Mutating a minibinder against an XRE-family transcriptional regulator

The target is an Actinomycetes transcriptional regulator with an XRE-family helix-turn-helix domain, and this sequence may cover just one domain: MSERAVPVTSEPPPLWREVLGARLRRMRQRRRLTLTETAALAGISPQYLSEVERGRKDPSSEMISAITGALGVDLAQVLDLTARDLRSGHTLHLLPRDPGASVLAMAA

The starting design is a 71-residue minibinder: SRERRERIAREAEEKRRTFARIHEFLRAKGATPERLARFRRLAEEALERIRSGRASYGAAHGRVLRDWRRG

Predicted complex (target, then binder):
């Protein structure tokens, strides 16, 4: 009861979308693709892509597929690298967010 | 269902317009006529899959870009 009240001294684990976003940004930057070019190819706004890269939006698997296609990389490879990033904790300090950001135009 | 078919049709038309914008973007960036023709072919195949319900909106889009970059 009271002995179970351990102070929260560690950051909560990062949300998967935060780790994914950071991975996508890294891949885009290594390929020297601008935010605008990548968003244009993915059929989304540069602002929306920026929010995805910062972990502020929860993109659908379909949207992730479009973005990875724009980057010219395999979706499975992105997911594998993201899982590795999650295990290594590279993005631990991102704040928790409200329940699911909506992708208004795509969900209908 | 009727609602699903109508949604698919709306999404396919939106994607067609998106592919048209991407085509113009690639042309402005200097893509050759041959590469642009290939993009159009891949886009039409993707639109057919979307309209038939055989592919989702985003998966079809990603496949077009991936295939186009590798050709």
């Amino acid at each position: 009861m009271s002995e179970r009240a351990v102070p929260v001294t560690s950051e909560p684990p990062p949300l998967w979308r935060e780790v994914l976003g950071a991975r996508l940004r890294r891949m885009r930057q290594r390929r020297r693709l601008t935010l605008t070019e990548t968003a244009a190819l993915a059929g989304i706004s540069p602002q929306y892509l920026s929010e995805v890269e910062r972990g502020r939006k929860d993109p659908s698997s379909e949207m992730i597929s479009a973005i990875t296609g724009a980057l010219g990389v395999d979706l499975a490879q992105v997911l594998d690298l993201t899982a590795r990033d999650l295990r290594s904790g590279h993005t631990l300090h991102l704040l928790p967010r409200d329940p699911g950001a909506s992708v208004l135009a795509m969900a209908a | 269902s009727r609602e699903r078919r109508e949604r698919i049709a709306r999404e396919a038309e939106e994607k067609r317009r998106t592919f048209a914008r991407i085509h113009e973007f690639l042309r402005a960036k200097g893509a050759t006529p041959e590469r642009l023709a290939r993009f159009r072919r891949l886009a039409e195949e993707a639109l057919e899959r979307i309209r038939s319900g055989r592919a989702s909106y985003g998966a079809a889009h990603g496949r077009v870009l991936r295939d186009w970059r590798r050709g």

The starting site centres on a largely nonpolar patch of the target, made of L41, A42, A66, G69 and A70, with acidic E37 and E62 nearby. The binder meets it mainly with helices 1 and 3. All structures and binding outcomes here are computed predictions, not measurements. Each trial mutates the running best, initially the starting design, and is ranked against it.

1. The mutation is E to V at position 14, in binder helix 1, where the glutamate has no steady contact with the target. The variant ranks about the same and is not kept. Valine makes no lasting contact either, which probably explains why losing the charge matters so little.

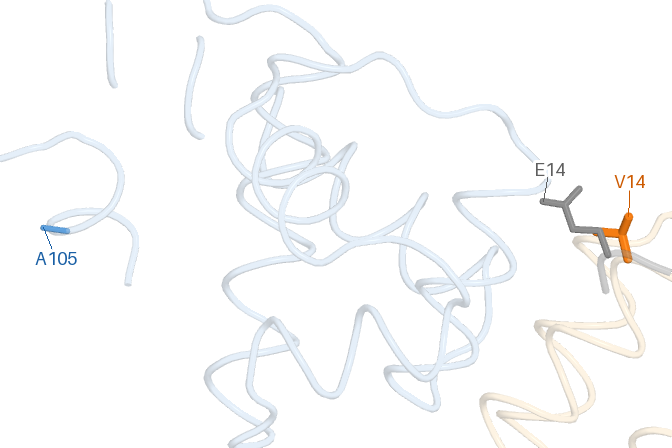
E to V at position 14 with target A105, showing the old side chain in gray, the new one in orange and the target in blue. Here and below, any dashes link polar atoms that lie close in one sampled model; the text follows the consensus of the predictions, so the two can differ.

2. Binder L26, in helix 1, only grazes target L41. With L to P at position 26, the design ranks far worse, and no reliable binding arrangement is predicted. Proline lacks the backbone NH that helical hydrogen bonding needs, so it likely distorts the helix beside the contact residue F25.

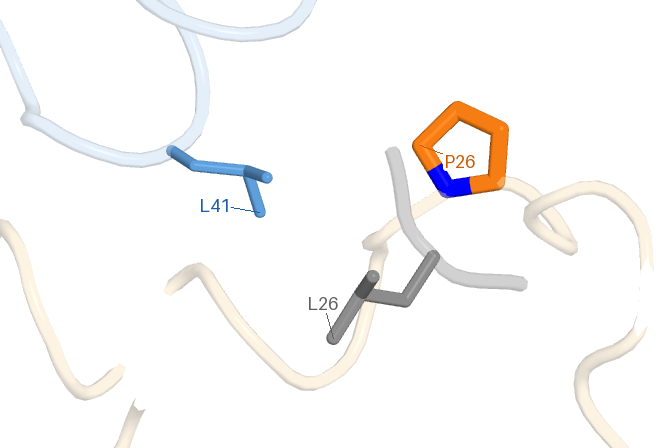
L to P at position 26, with target L41.

3. Three mutations come together: T to H at position 18, A to H at position 59 and G to H at position 62. The old residues make light contact, T18 with target G43, A59 with target E62 and S65, and G62 with target S65, A66 and G69. The combination ranks worse, and its placement is uncertain. Histidine rings may crowd the close approach of helix 3, though no single mutation can be blamed.

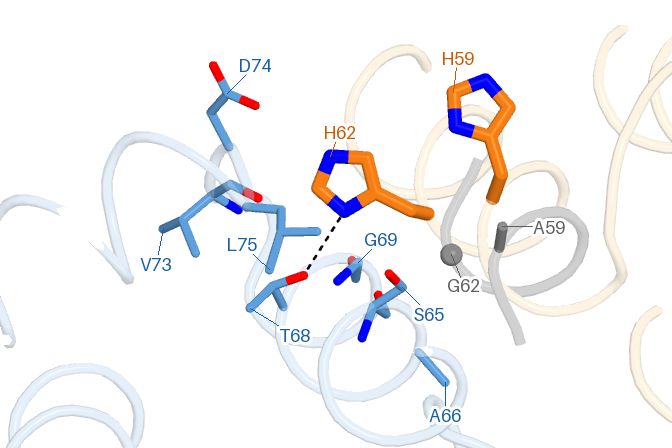
G to H at position 62 and A to H at position 59, with target S65, A66 and G69.

4. S to Y at position 56 alters a binder loop residue that rests against target E62. This one ranks worse, with no dependable model of the complex. The aromatic ring may be too bulky for the turn into helix 3.

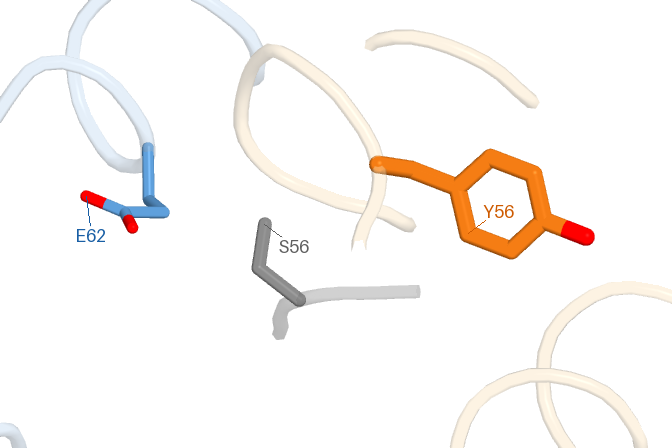
S to Y at position 56, with target E62.

5. Binder T18, in helix 1, brushes target G43. After T to V at position 18, the ranking is essentially unchanged, and the starting design remains the running best. Valine, similar in shape, keeps that light touch. Elsewhere, binder Y57 replaces S56 against target E62 and the binder's G58 backbone hydrogen-bonds to target S65, without evident benefit.

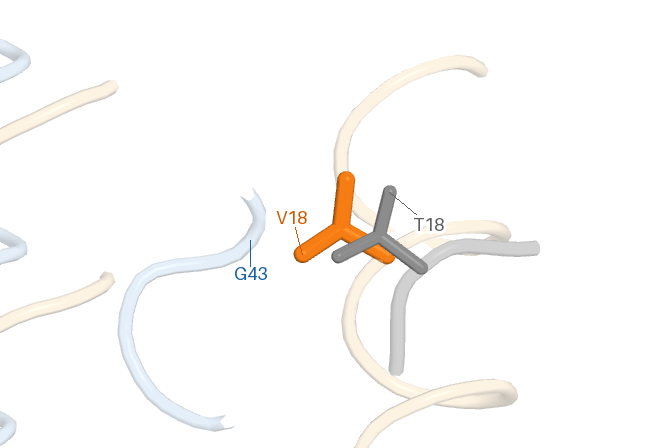
T to V at position 18, with target G43.

6. This trial combines K to N at position 29, H to V at position 61 and L to Y at position 65. Binder K29 forms a salt bridge with target E37. Binder H61 hydrogen-bonds to the target's L41 backbone and lies against its A42 and A66, while binder L65 covers target L41, G69 and A70. The trio ranks far worse and yields no trustworthy complex. Disturbing three interface residues at once is the likely cause, but their shares cannot be separated.

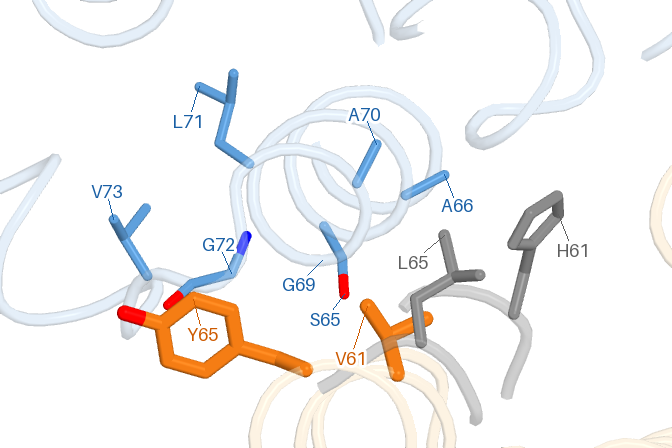
L to Y at position 65 and H to V at position 61, with target A66, G69 and A70.

7. H to W at position 61 changes only the helix 3 histidine that meets target L41, A42 and A66. The design ranks far worse and cannot be placed with confidence. The larger ring probably cannot fit there while preserving the hydrogen bond to the target backbone.

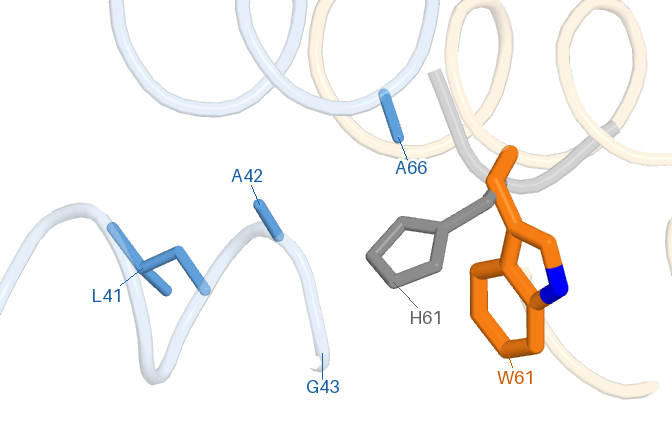
H to W at position 61, with target L41, A42, G43 and A66.

8. Near the end of helix 3, binder R69 hydrogen-bonds to the backbone of target A70. R to P at position 69 ranks worse, leaving the binding geometry unresolved. Proline cannot donate that bond and may also fray the helix.

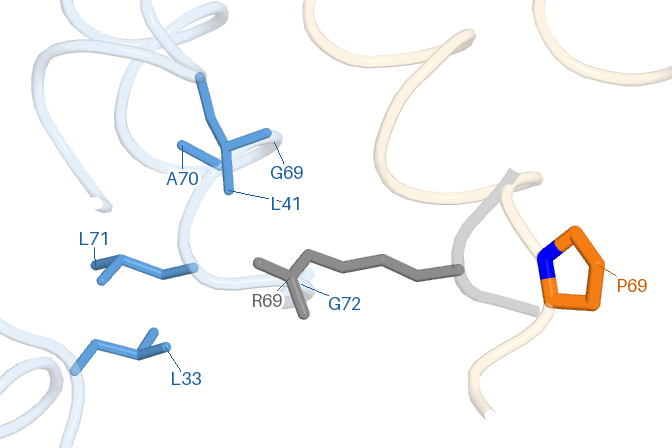
R to P at position 69, with target G69, A70, L71 and G72.

9. R to L at position 69 replaces the same arginine, bonded to target A70. The variant ranks far better and becomes the running best. Leucine nestles against target A70 and G72, suggesting that nonpolar packing from a helix-friendly residue suits this spot more than the hydrogen bond does. Binder R66 now reaches target V73, while at target E62, binder Y57 takes over from S56 and the G58 backbone adds a hydrogen bond.

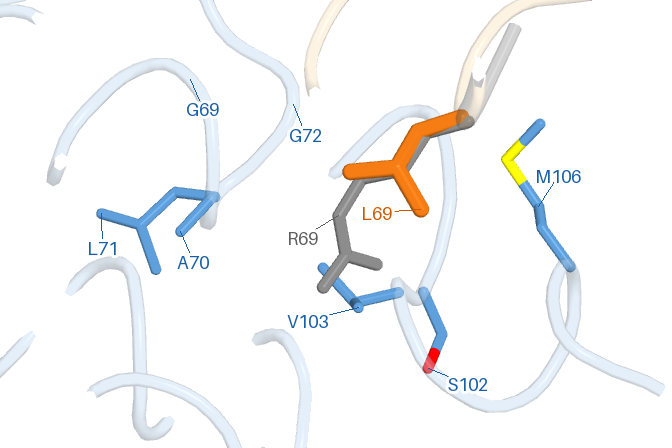
R to L at position 69, with target A70, G72 and V103.

10. Binder F25, in helix 1, lies across target E37, A40 and L41. With F to I at position 25, the design ranks far worse, and no convincing bound arrangement emerges. Hydrophobicity alone seems insufficient, as the shorter, branched isoleucine probably cannot cover what the flat ring does.

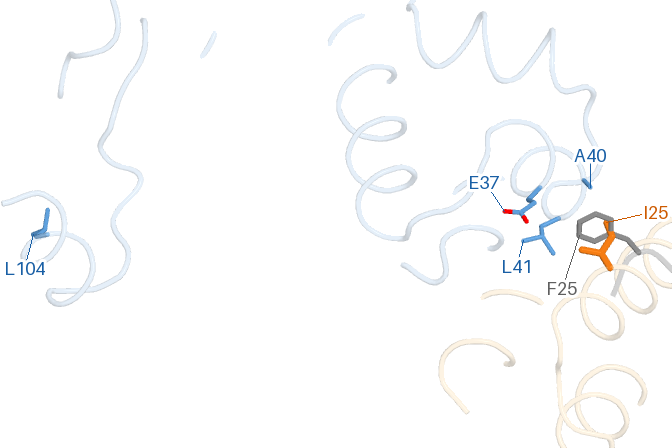
F to I at position 25, with target E37, A40, L41 and L104.

11. The mutation is R to F at position 70. In the running best, this helix 3 arginine hydrogen-bonds to the target's G72 backbone and forms a salt bridge with its D74. The result ranks far worse and has no reliable placement. Phenylalanine's side chain can supply neither polar interaction, which likely accounts for the drop.

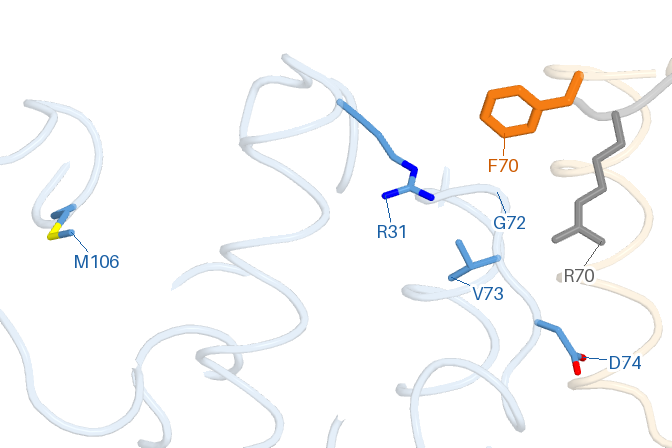
R to F at position 70, with target G72, V73 and D74.

12. Early in helix 3, the backbone of binder G58 hydrogen-bonds to target E62. G to Y at position 58 ranks far worse, and the modelled complex is uncertain. Having no side chain, glycine probably allows a close approach that tyrosine blocks.

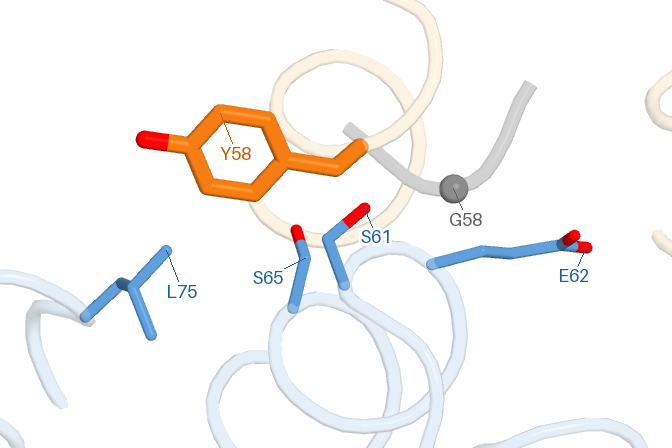
G to Y at position 58, with target S61, E62 and S65.

13. W to Y at position 68 replaces a helix 3 tryptophan that just skims target A107. The design ranks better and is carried forward. Tyrosine has no steady contact with the target, so the contacts do not explain the gain.

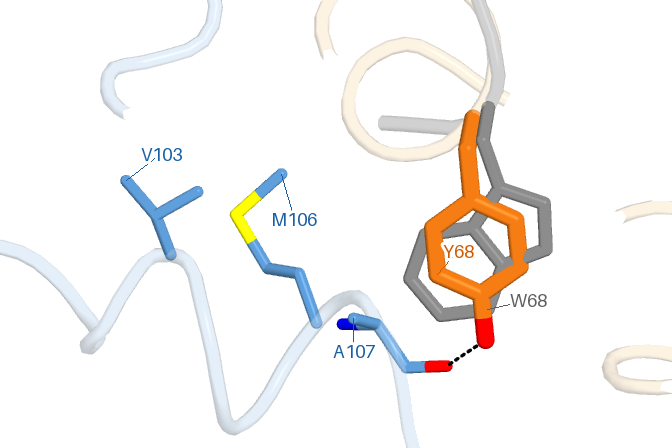
W to Y at position 68, with target V103, M106 and A107.

14. The mutations are S to E at position 52, L to M at position 65 and Y to W at position 68. Binder S52, in helix 2, and Y68 lack steady target contacts, while L65 sits on target L41, G69 and A70. Together they rank better, giving a new running best. Binder E52 makes no steady contact, M65 keeps leucine's partners, and the restored W68 now presses on target A107 and A108. Binder R66 gains a hydrogen bond to the target's V73 backbone, and binder L69 trades target G72 for L104. Flexible methionine may let the helix settle more snugly, but the gain belongs to the set.

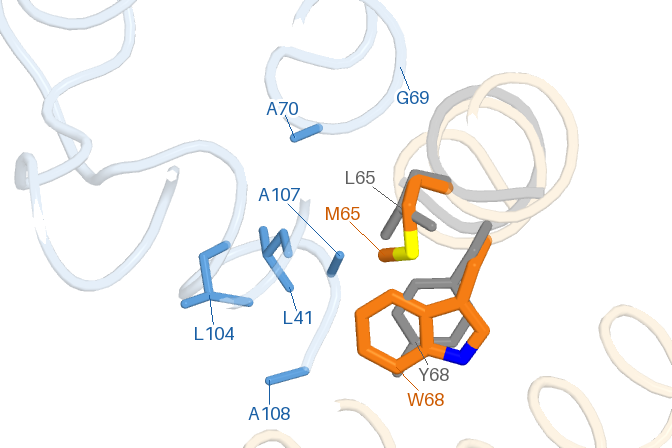
L to M at position 65 and Y to W at position 68, with target L41, A70, A107 and A108.

15. Binder R66, in helix 3, runs along target G69, G72 and V73 and hydrogen-bonds to the backbone of the last. After R to N at position 66, the design ranks far worse. Asparagine keeps the bond but packs against only target G72, and binder L69 loses target A70 and L104. Arginine's long side chain therefore seems to matter beyond its hydrogen bond.

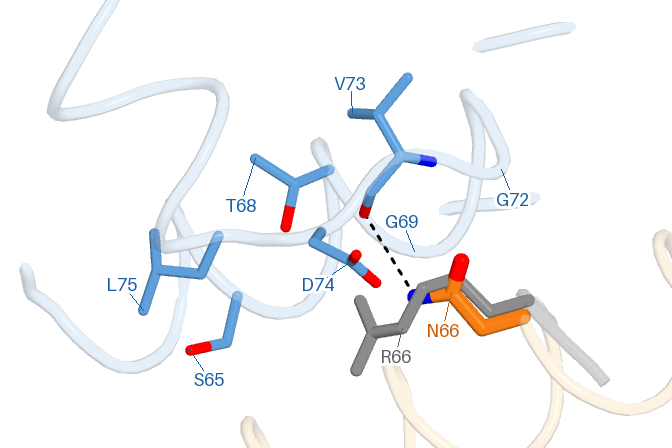
R to N at position 66, with target G69, G72 and V73.

16. L to S at position 69 replaces the leucine lodged against target A70, L104 and A107. The variant ranks far worse. Serine only grazes target G72, and distant contacts go too: binder F25 and K29 stop packing against target L104 and E37, respectively, and binder R35 loses its hydrogen bond to the target's A107 backbone. A small polar residue likely leaves this nonpolar patch unfilled, loosening the wider interface.

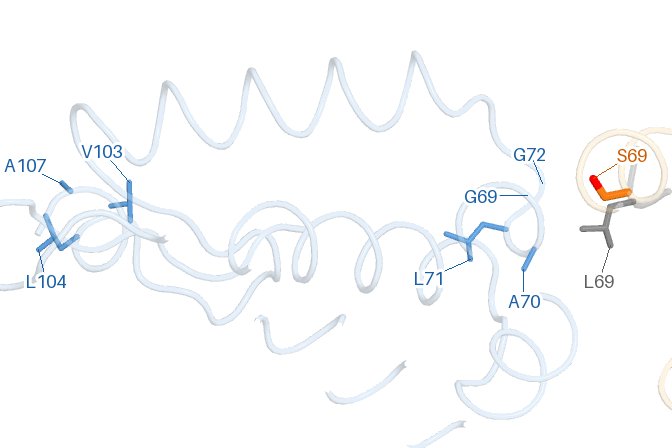
L to S at position 69, with target A70, G72, L104 and A107.

The overall best comes from trial 14 and ranks far better than the start in predicted binding. It carries S to E at position 52, L to M at position 65 and R to L at position 69: SRERRERIAREAEEKRRTFARIHEFLRAKGATPERLARFRRLAEEALERIREGRASYGAAHGRVMRDWLRG

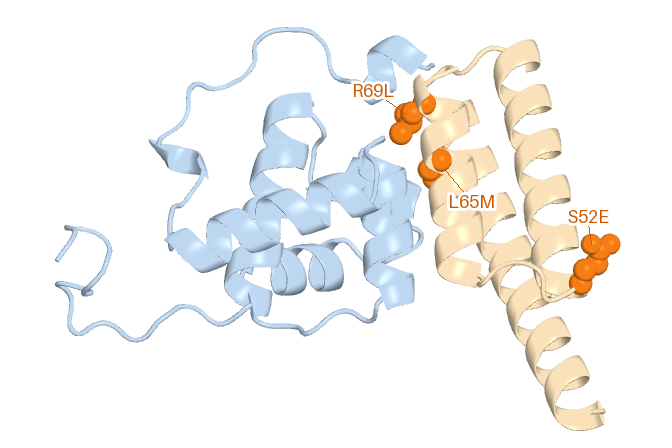
The final complex, with the target in pale blue, the binder in pale orange and side chains that differ from the start as orange spheres.

Against this target, the predictions favor a nonpolar centre. Binder I22, an aromatic F25 and M65 gather around target L41, while binder L69 meets target A70, L104 and A107. Leucine at position 69 is the clearest single gain, whereas position 68 accepts tyrosine or tryptophan depending on context.

Around that centre, the predictions favor polar groups matched to the target's backbone and acids: binder H61 at the backbone of target L41, a long R66 along target V73, and positive K29 and R70 opposite target E37 and D74. They favor keeping binder positions 56 and 58 small near target E62, and possibly positions 59 and 62 as well. They disfavor proline in the contacting helices, tryptophan at position 61, phenylalanine at position 70, and the shorter isoleucine, asparagine and serine at positions 25, 66 and 69, respectively.